# A nanobody against the helical face of a glutaredoxin

An exposed aspartate sits near the start of a helix in our target, a glutaredoxin family protein from an unclassified Caballeronia. Beside it lie a second aspartate and a hydrophobic patch edged by arginines. The binder is a 122-residue nanobody, which meets this site with its CDR loops and part of its framework. Every structure and binding effect here is computed, and none is measured.

Target sequence: MRADHAAHFVLYGRAWCHLCEDMRAELEPIAQRFGVAIEWIDIDDDPHLEARYNERVPVLMLDGVEVCEHRLDVDAVLAALASRRS

Starting nanobody: QVQLQESGGGLVQAGGSLRLSCAASGSVYNIYLAGWYRQAPGKEREFVATILKGGRTFYADSVKGRFTISRDNAKNTVYLQMNSLKPEDTAVYYCAVYDLPGGSYANIEEYWGQGTQVTVSS

The two are predicted to dock like this:
Amino acid sequence: MRADHAAHFVLYGRAWCHLCEDMRAELEPIAQRFGVAIEWIDIDDDPHLEARYNERVPVLMLDGVEVCEHRLDVDAVLAALASRRS
Amino acid sequence: QVQLQESGGGLVQAGGSLRLSCAASGSVYNIYLAGWYRQAPGKEREFVATILKGGRTFYADSVKGRFTISRDNAKNTVYLQMNSLKPEDTAVYYCAVYDLPGGSYANIEEYWGQGTQVTVSS
Repeated sequence: MRADHAAHFVLYGRAWCHLCEDMRAELEPIAQRFGVAIEWIDIDDDPHLEARYNERVPVLMLDGVEVCEHRLDVDAVLAALASRRS
Repeated sequence: QVQLQESGGGLVQAGGSLRLSCAASGSVYNIYLAGWYRQAPGKEREFVATILKGGRTFYADSVKGRFTISRDNAKNTVYLQMNSLKPEDTAVYYCAVYDLPGGSYANIEEYWGQGTQVTVSS
């Protein structure tokens, strides 16, 4: 694992989405603890993203790999973060 | 505080096997996740495997099918069974644990061992 690449989360969601808000809120303290940024992407801003993710939101990615969707899977998140430790 | 001690390293011929142990002692409350990492000379430390409290496991692609991580919660010990060893597996192997006191992920405590040498000769 190269030390010059910083991990970051991408959270696909949409406005007025309680599950999206819940996942974001639950993820925040974990992301802060590990120093990992969270990029929020509203899928309604891009027709390709809307078509791909639609009813699947929220969808959480870590460096392009899907970690979980709909509700936060803390085990999967922590394992993904641990696998990127160097 | 938690202290980790790795053991089981050594010199082995290519194709051979070793079993590493990582014993946790001290104020061990809730080892949520434990893992193995390795560092070869002149290289950065890299991930090998993790195991969560519930038994879920994750492996680096380079070791899948050859290495198996396991844990014995009664002994607060984590194991790495290494089969079909290759010279490329030569490294110092470190264990790390993530302890979750009080149930808050904001307060995850990370502990590392001092490492055990694994040398695989061709």

Numbering runs sequentially along each chain and follows no antibody scheme. Each design adds one script-chosen mutation to the working design, meaning the best so far, and is compared with it.

## CDR3 and the hydrophobic patch

Q: Is the Y105F design predicted to bind worse than the starting nanobody?

A: No, it is predicted to bind better, and it becomes the working design. In CDR3, Phe105 rests against the target's Ile30, Val74 and Leu78, as the tyrosine does. These nonpolar neighbors probably suit a ring with no hydroxyl to bury. Nearby, the binder's Ile108 trades contact with the target's Leu78 for packing against Arg33.

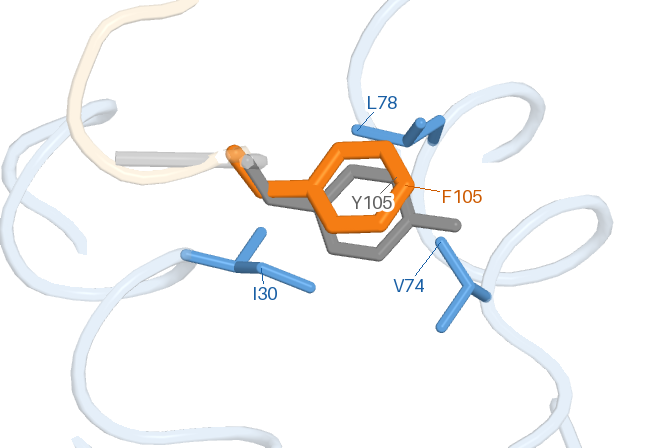
Y105F, with the old side chain in gray, the new one in orange, and the target's Ile30, Val74 and Leu78 in blue. Each close-up shows one of several predicted models, with close polar atoms joined by dashes; the text goes by what most predictions agree on, which may be fewer bonds.

## CDR2 and the aspartate pair

Q: Say we put R56M into the binder. Gain, loss, or no real change in binding?

A: A large predicted loss. Arg56 in CDR2 forms a salt bridge with the target's Asp73 and lies against Asp75. Methionine is long but uncharged, which may be why this design cannot be placed reliably on the target.

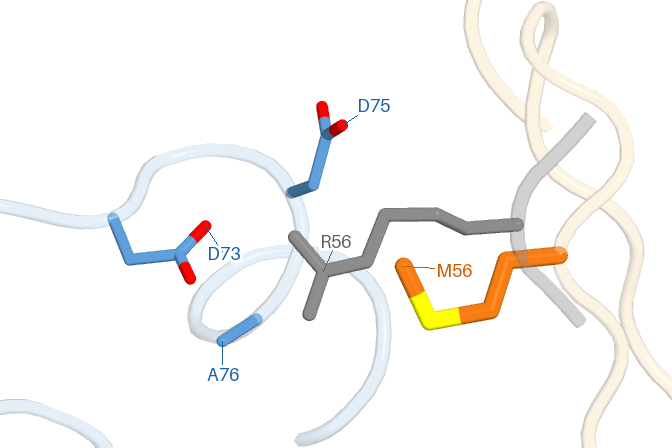
R56M beside the target's Asp73, Asp75 and Ala76.

Q: Does F58D strengthen or weaken the complex?

A: Neither, by prediction, so Phe58 stays. This CDR2 ring leans on the target's Ala79, which aspartate only grazes. The binder's Arg56 also loses its contacts with Asp73 and Asp75, and its Ile108 loses the target's Phe34. The contacts do not explain why this costs so little.

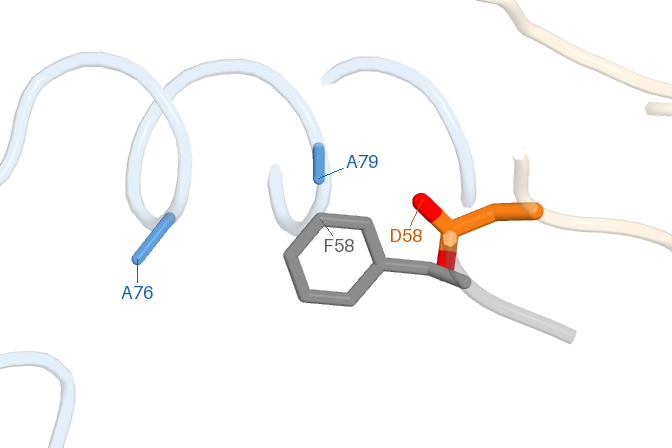
F58D near the target's Ala76 and Ala79.

Q: Could R56P weaken the interaction?

A: Yes, it is predicted to weaken it greatly. No dependable bound arrangement emerges. Proline cannot replace arginine's salt bridge to the target's Asp73, and its ring may also distort CDR2 here.

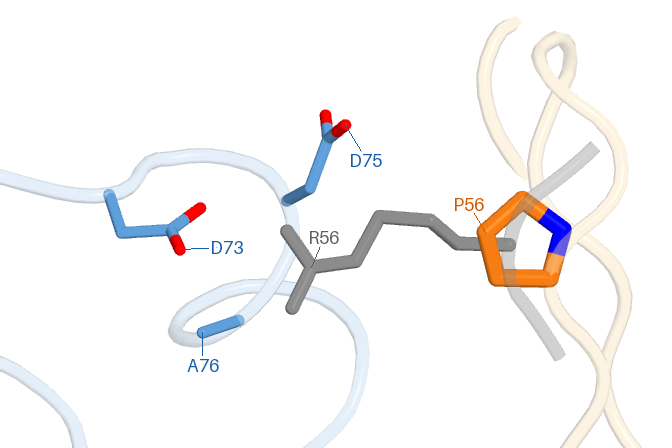
R56P with the target's Asp73, Asp75 and Ala76.

Q: Which label fits R56K: beneficial, detrimental, or neutral?

A: Strongly detrimental, in the prediction. Lysine keeps the positive charge, yet makes no lasting contact with Asp73, Asp75 or any other target residue. Charge alone therefore seems insufficient, and arginine's longer reach or flat, branched tip may matter.

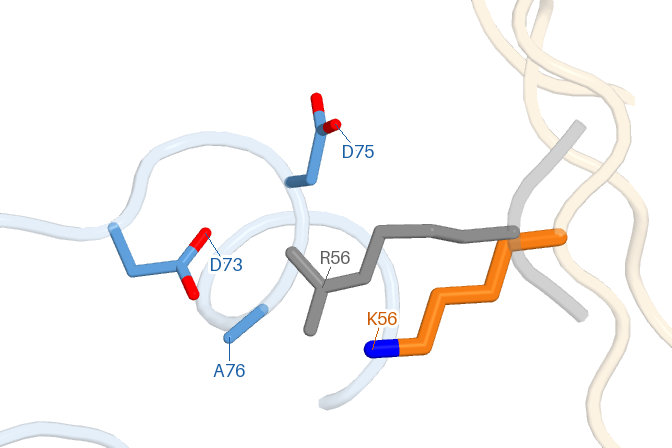
R56K alongside the target's Asp73, Asp75 and Ala76.

Q: Is R56H expected to raise or reduce affinity?

A: It is expected to reduce it sharply, and the binder's placement becomes uncertain. Histidine is shorter and mostly uncharged at neutral pH, so it is probably a poor partner for the target's Asp73. The working design keeps Arg56.

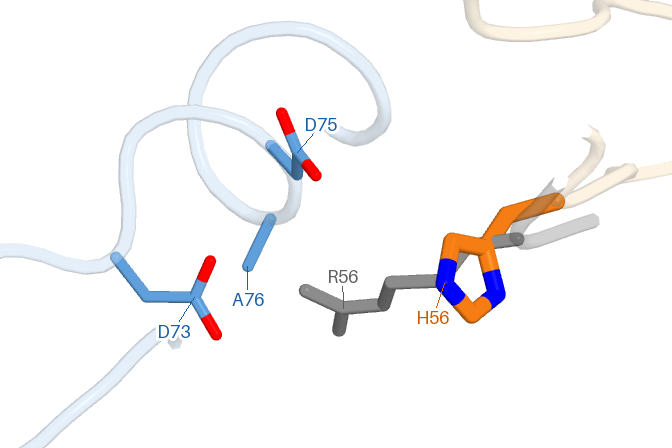
R56H and the target's Asp73, Asp75 and Ala76.

## Across the helices

Q: Is the I108L design predicted to bind worse than the working design?

A: No, its predicted binding is better, and Leu108 is carried forward. Either residue at this CDR3 position makes a backbone hydrogen bond to the target's Arg33 and nestles against Arg33 and Phe34. Since the partners are unchanged, the gain may come from shape: leucine branches one carbon farther from the backbone.

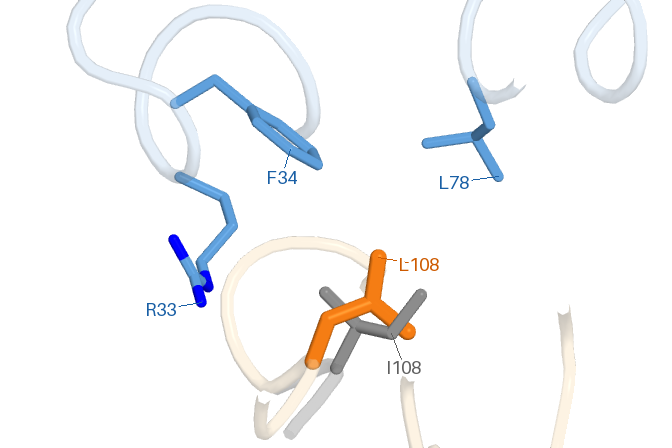
I108L with the target's Arg33, Phe34 and Leu78.

Q: Suppose we introduce L52D. Does binding gain, lose, or hold steady?

A: It is computed to lose heavily. Leu52 in CDR2 sits against the target's Asp75, whereas the aspartate design finds no convincing fit. Repulsion between neighboring negative charges is a likely cause.

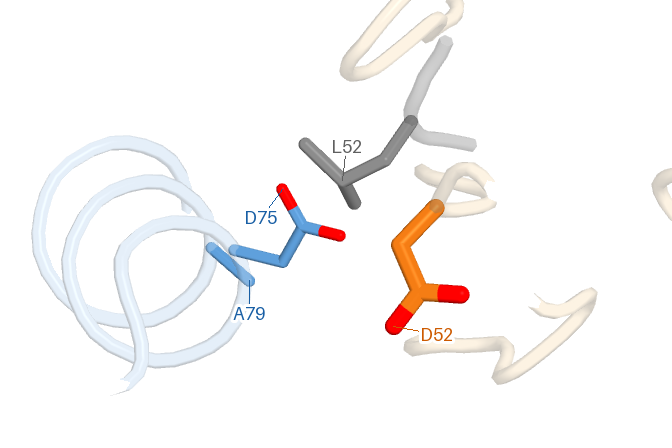
L52D near the target's Asp75 and Ala79.

Q: Does Y32M make the complex stronger or weaker?

A: Weaker, as modelled. Tyr32 in CDR1 hydrogen-bonds to the target's Asp75 and touches Leu78, while methionine holds no stable contact. The binder's Leu52 picks up Leu78, and its Phe105 leaves Leu78 and gains the target's Pro29. Those shifts apparently cannot replace a side chain that serves both polar and nonpolar partners.

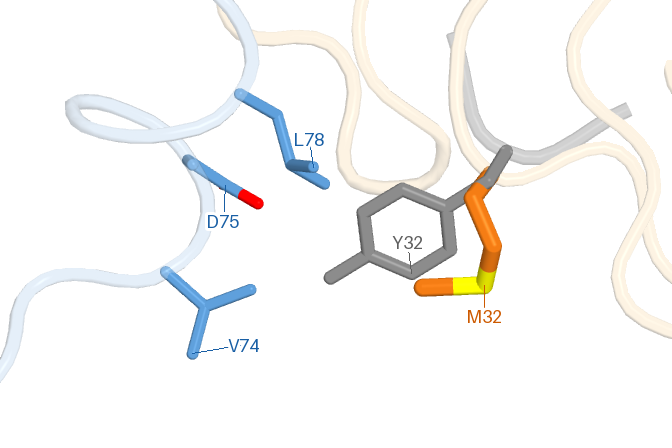
Y32M beside the target's Val74, Asp75 and Leu78.

Q: Could E110F weaken the interaction?

A: Unlikely, as predicted binding stays similar. Glu110 in CDR3 forms a salt bridge with the target's Arg85, and phenylalanine lies against that same arginine instead. Aromatic packing may roughly offset the lost charge pair. Glu110 remains in the working design.

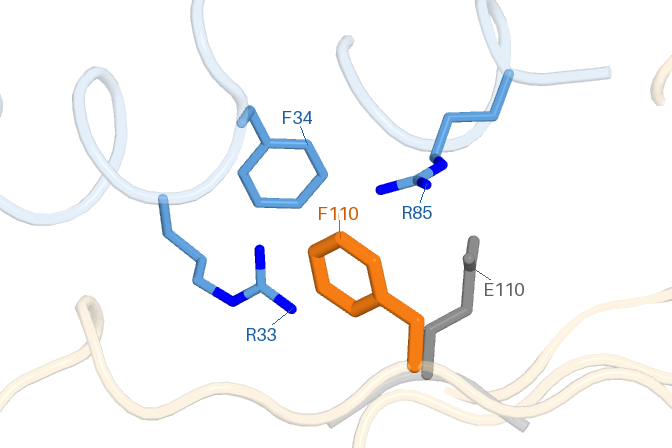
E110F with the target's Arg33, Phe34 and Arg85.

## CDR2 around the target's Asp75

Q: Is L52P best called beneficial, detrimental, or neutral?

A: Beneficial, by prediction, and Pro52 joins the working design. Proline keeps leucine's contact with the target's Asp75 and, unlike aspartate, brings no charge. The binder's Tyr32 gains the target's Val74, while Phe47 and Thr50 gain the target's Ala82. In exchange, the binder's Arg56 stops touching Asp75 and its Phe105 leaves Leu78. Proline may hold CDR2 in a shape that seats the nanobody better.

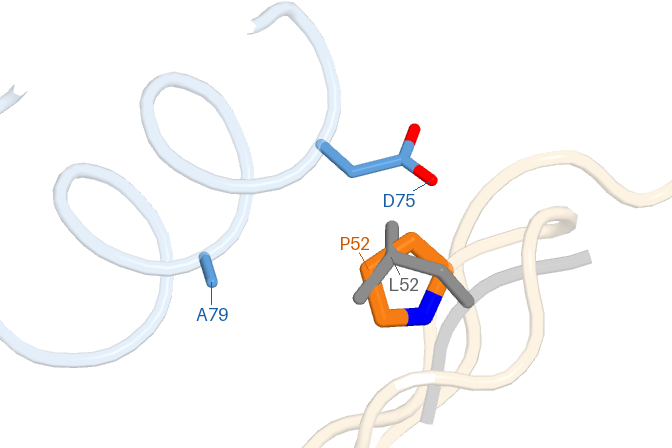
L52P next to the target's Asp75 and Ala79.

Q: Should we expect G54V to enhance or reduce affinity?

A: We should expect a steep reduction. Gly54 in CDR2 hydrogen-bonds through its backbone to the target's Asp75, and with valine no trustworthy complex appears. The loop may need a bend that glycine makes easily and a branched residue resists.

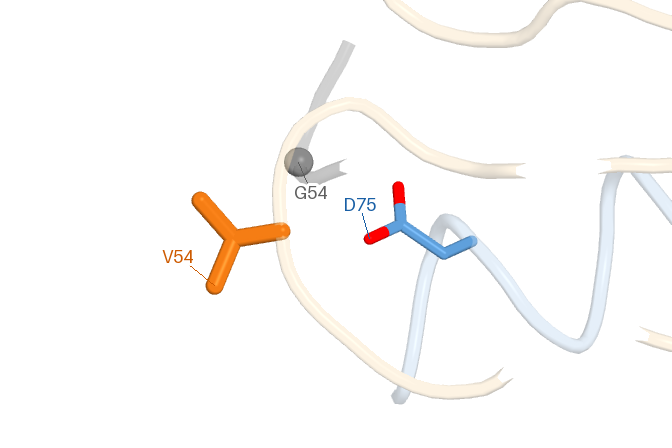
G54V beside the target's Asp75.

## The hydrophobic patch and its rim

Q: Is the L108I design predicted to bind worse than the working design?

A: Yes, restoring isoleucine is predicted to be worse. The backbone bond to the target's Arg33 and the packing against Arg33 and Phe34 persist. The binder's Ala106 loses the target's Pro29, although its Tyr32 and Phe105 gain packing against Asp75 and Leu78, respectively. Leucine is thus preferred both with and without Pro52, probably through a subtle difference in fit.

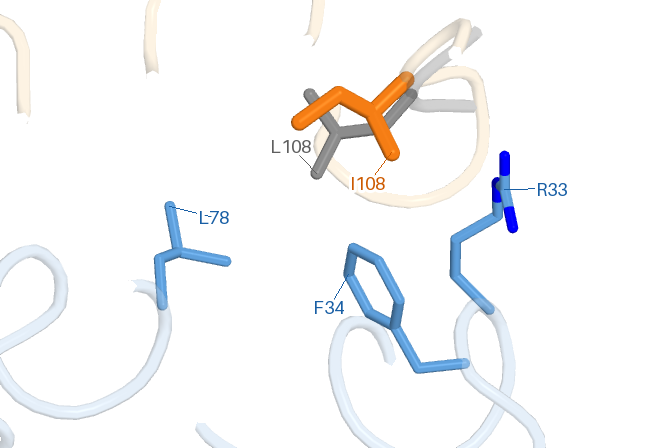
L108I with the target's Arg33, Phe34 and Leu78.

Q: Say we make F58Y. Gain, loss, or no real change?

A: No real change is predicted, so Phe58 stays. Both rings rest on the target's Ala79, and the hydroxyl finds no new partner. Together with F58D, this suggests a tolerant position.

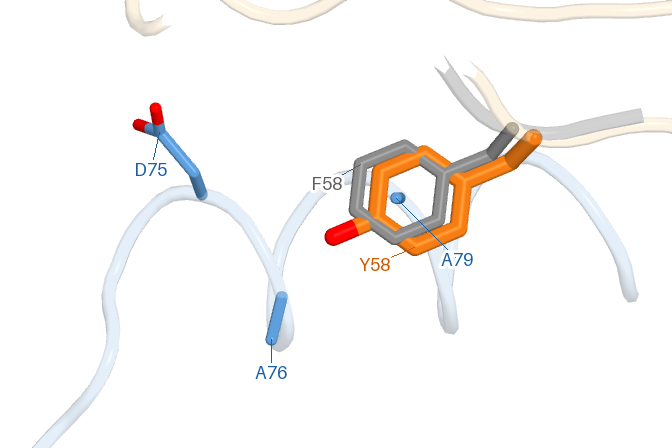
F58Y near the target's Asp75, Ala76 and Ala79.

Q: Does L108Q strengthen or weaken the complex?

A: It greatly weakens the modelled complex, leaving the binder without a well-defined position. Glutamine could in principle make leucine's backbone bond to the target's Arg33, but its polar amide probably suits Phe34 and the nonpolar stem of Arg33 poorly.

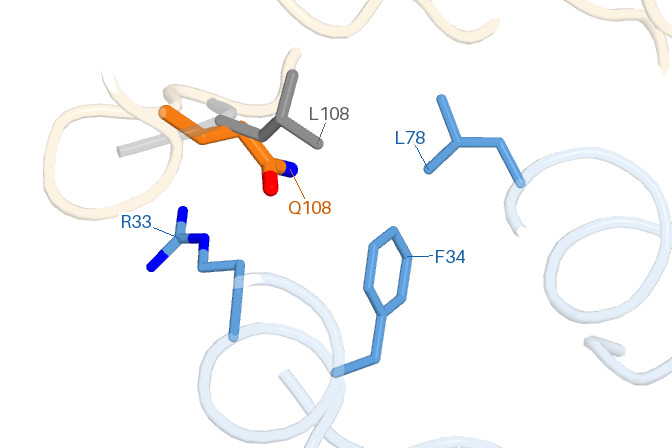
L108Q alongside the target's Arg33, Phe34 and Leu78.

Q: Could G54R weaken the interaction?

A: Yes, severely, according to the prediction. Arginine might seem a natural partner for the target's Asp75, which glycine's backbone engages, but the design yields no reliable binding geometry. As with valine, the likely trouble is too little room or backbone freedom.

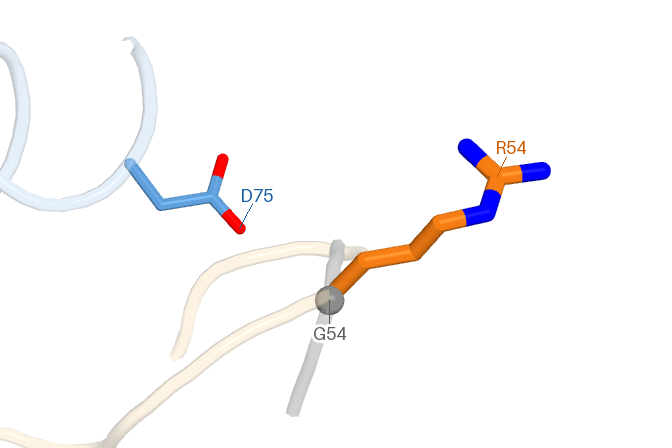
G54R laid onto the earlier design's pose, with the target's Asp75.

Q: Choose a label for L33F: beneficial, detrimental, or neutral?

A: Detrimental to predicted binding, so Leu33 stays. This CDR1 leucine touches the target's Leu78, and phenylalanine reaches Phe34 as well. However, the binder's neighboring Tyr32 loses its hydrogen bond to Asp75. The larger ring may buy its extra contact by disturbing a more valuable one.

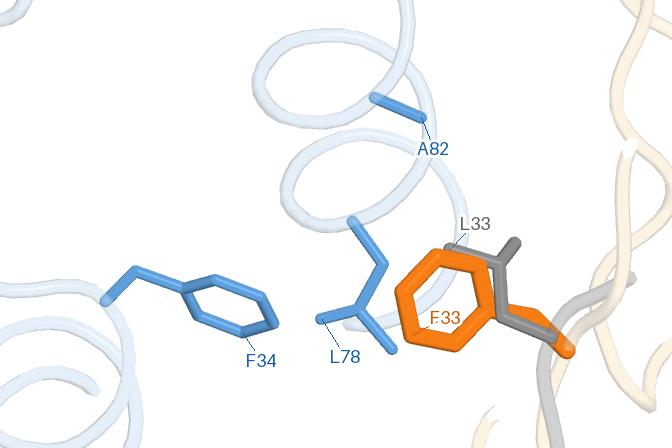
L33F with the target's Phe34, Leu78 and Ala82.

## The whole interface

The best design overall is L52P+Y105F+I108L. It is predicted to bind far better than the starting nanobody, and its interface is modelled with confidence.

Final sequence: QVQLQESGGGLVQAGGSLRLSCAASGSVYNIYLAGWYRQAPGKEREFVATIPKGGRTFYADSVKGRFTISRDNAKNTVYLQMNSLKPEDTAVYYCAVYDLPGGSFANLEEYWGQGTQVTVSS

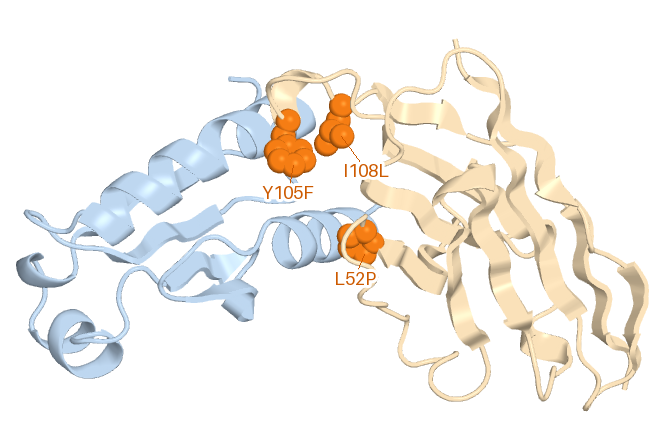
The final complex, with the target in pale blue, the binder in pale orange, and side chains that differ from the start as orange spheres.

At the target's Asp73 and Asp75, the predictions favor specific partners: Arg56 for the salt bridge, Tyr32 for a side-chain hydrogen bond, and Gly54 for a backbone one. At binder position 52, they prefer proline to leucine.

On the hydrophobic patch, they favor nonpolar side chains of suitable shape. The binder's Phe105 covers Ile30 and Val74, its Leu108 fits against Arg33 and Phe34, and its Leu33 meets Leu78. Framework residues, whose contribution is untested here, cover the target's tail from Ala82 onward. Binder positions 58 and 110 look more forgiving, at least for the substitutions tried.

The predictions argue against replacing the binder's Arg56, even with lysine, putting a negative charge at 52, or adding bulk at 54 or 33. They also disfavor methionine at 32 and a polar side chain at 108.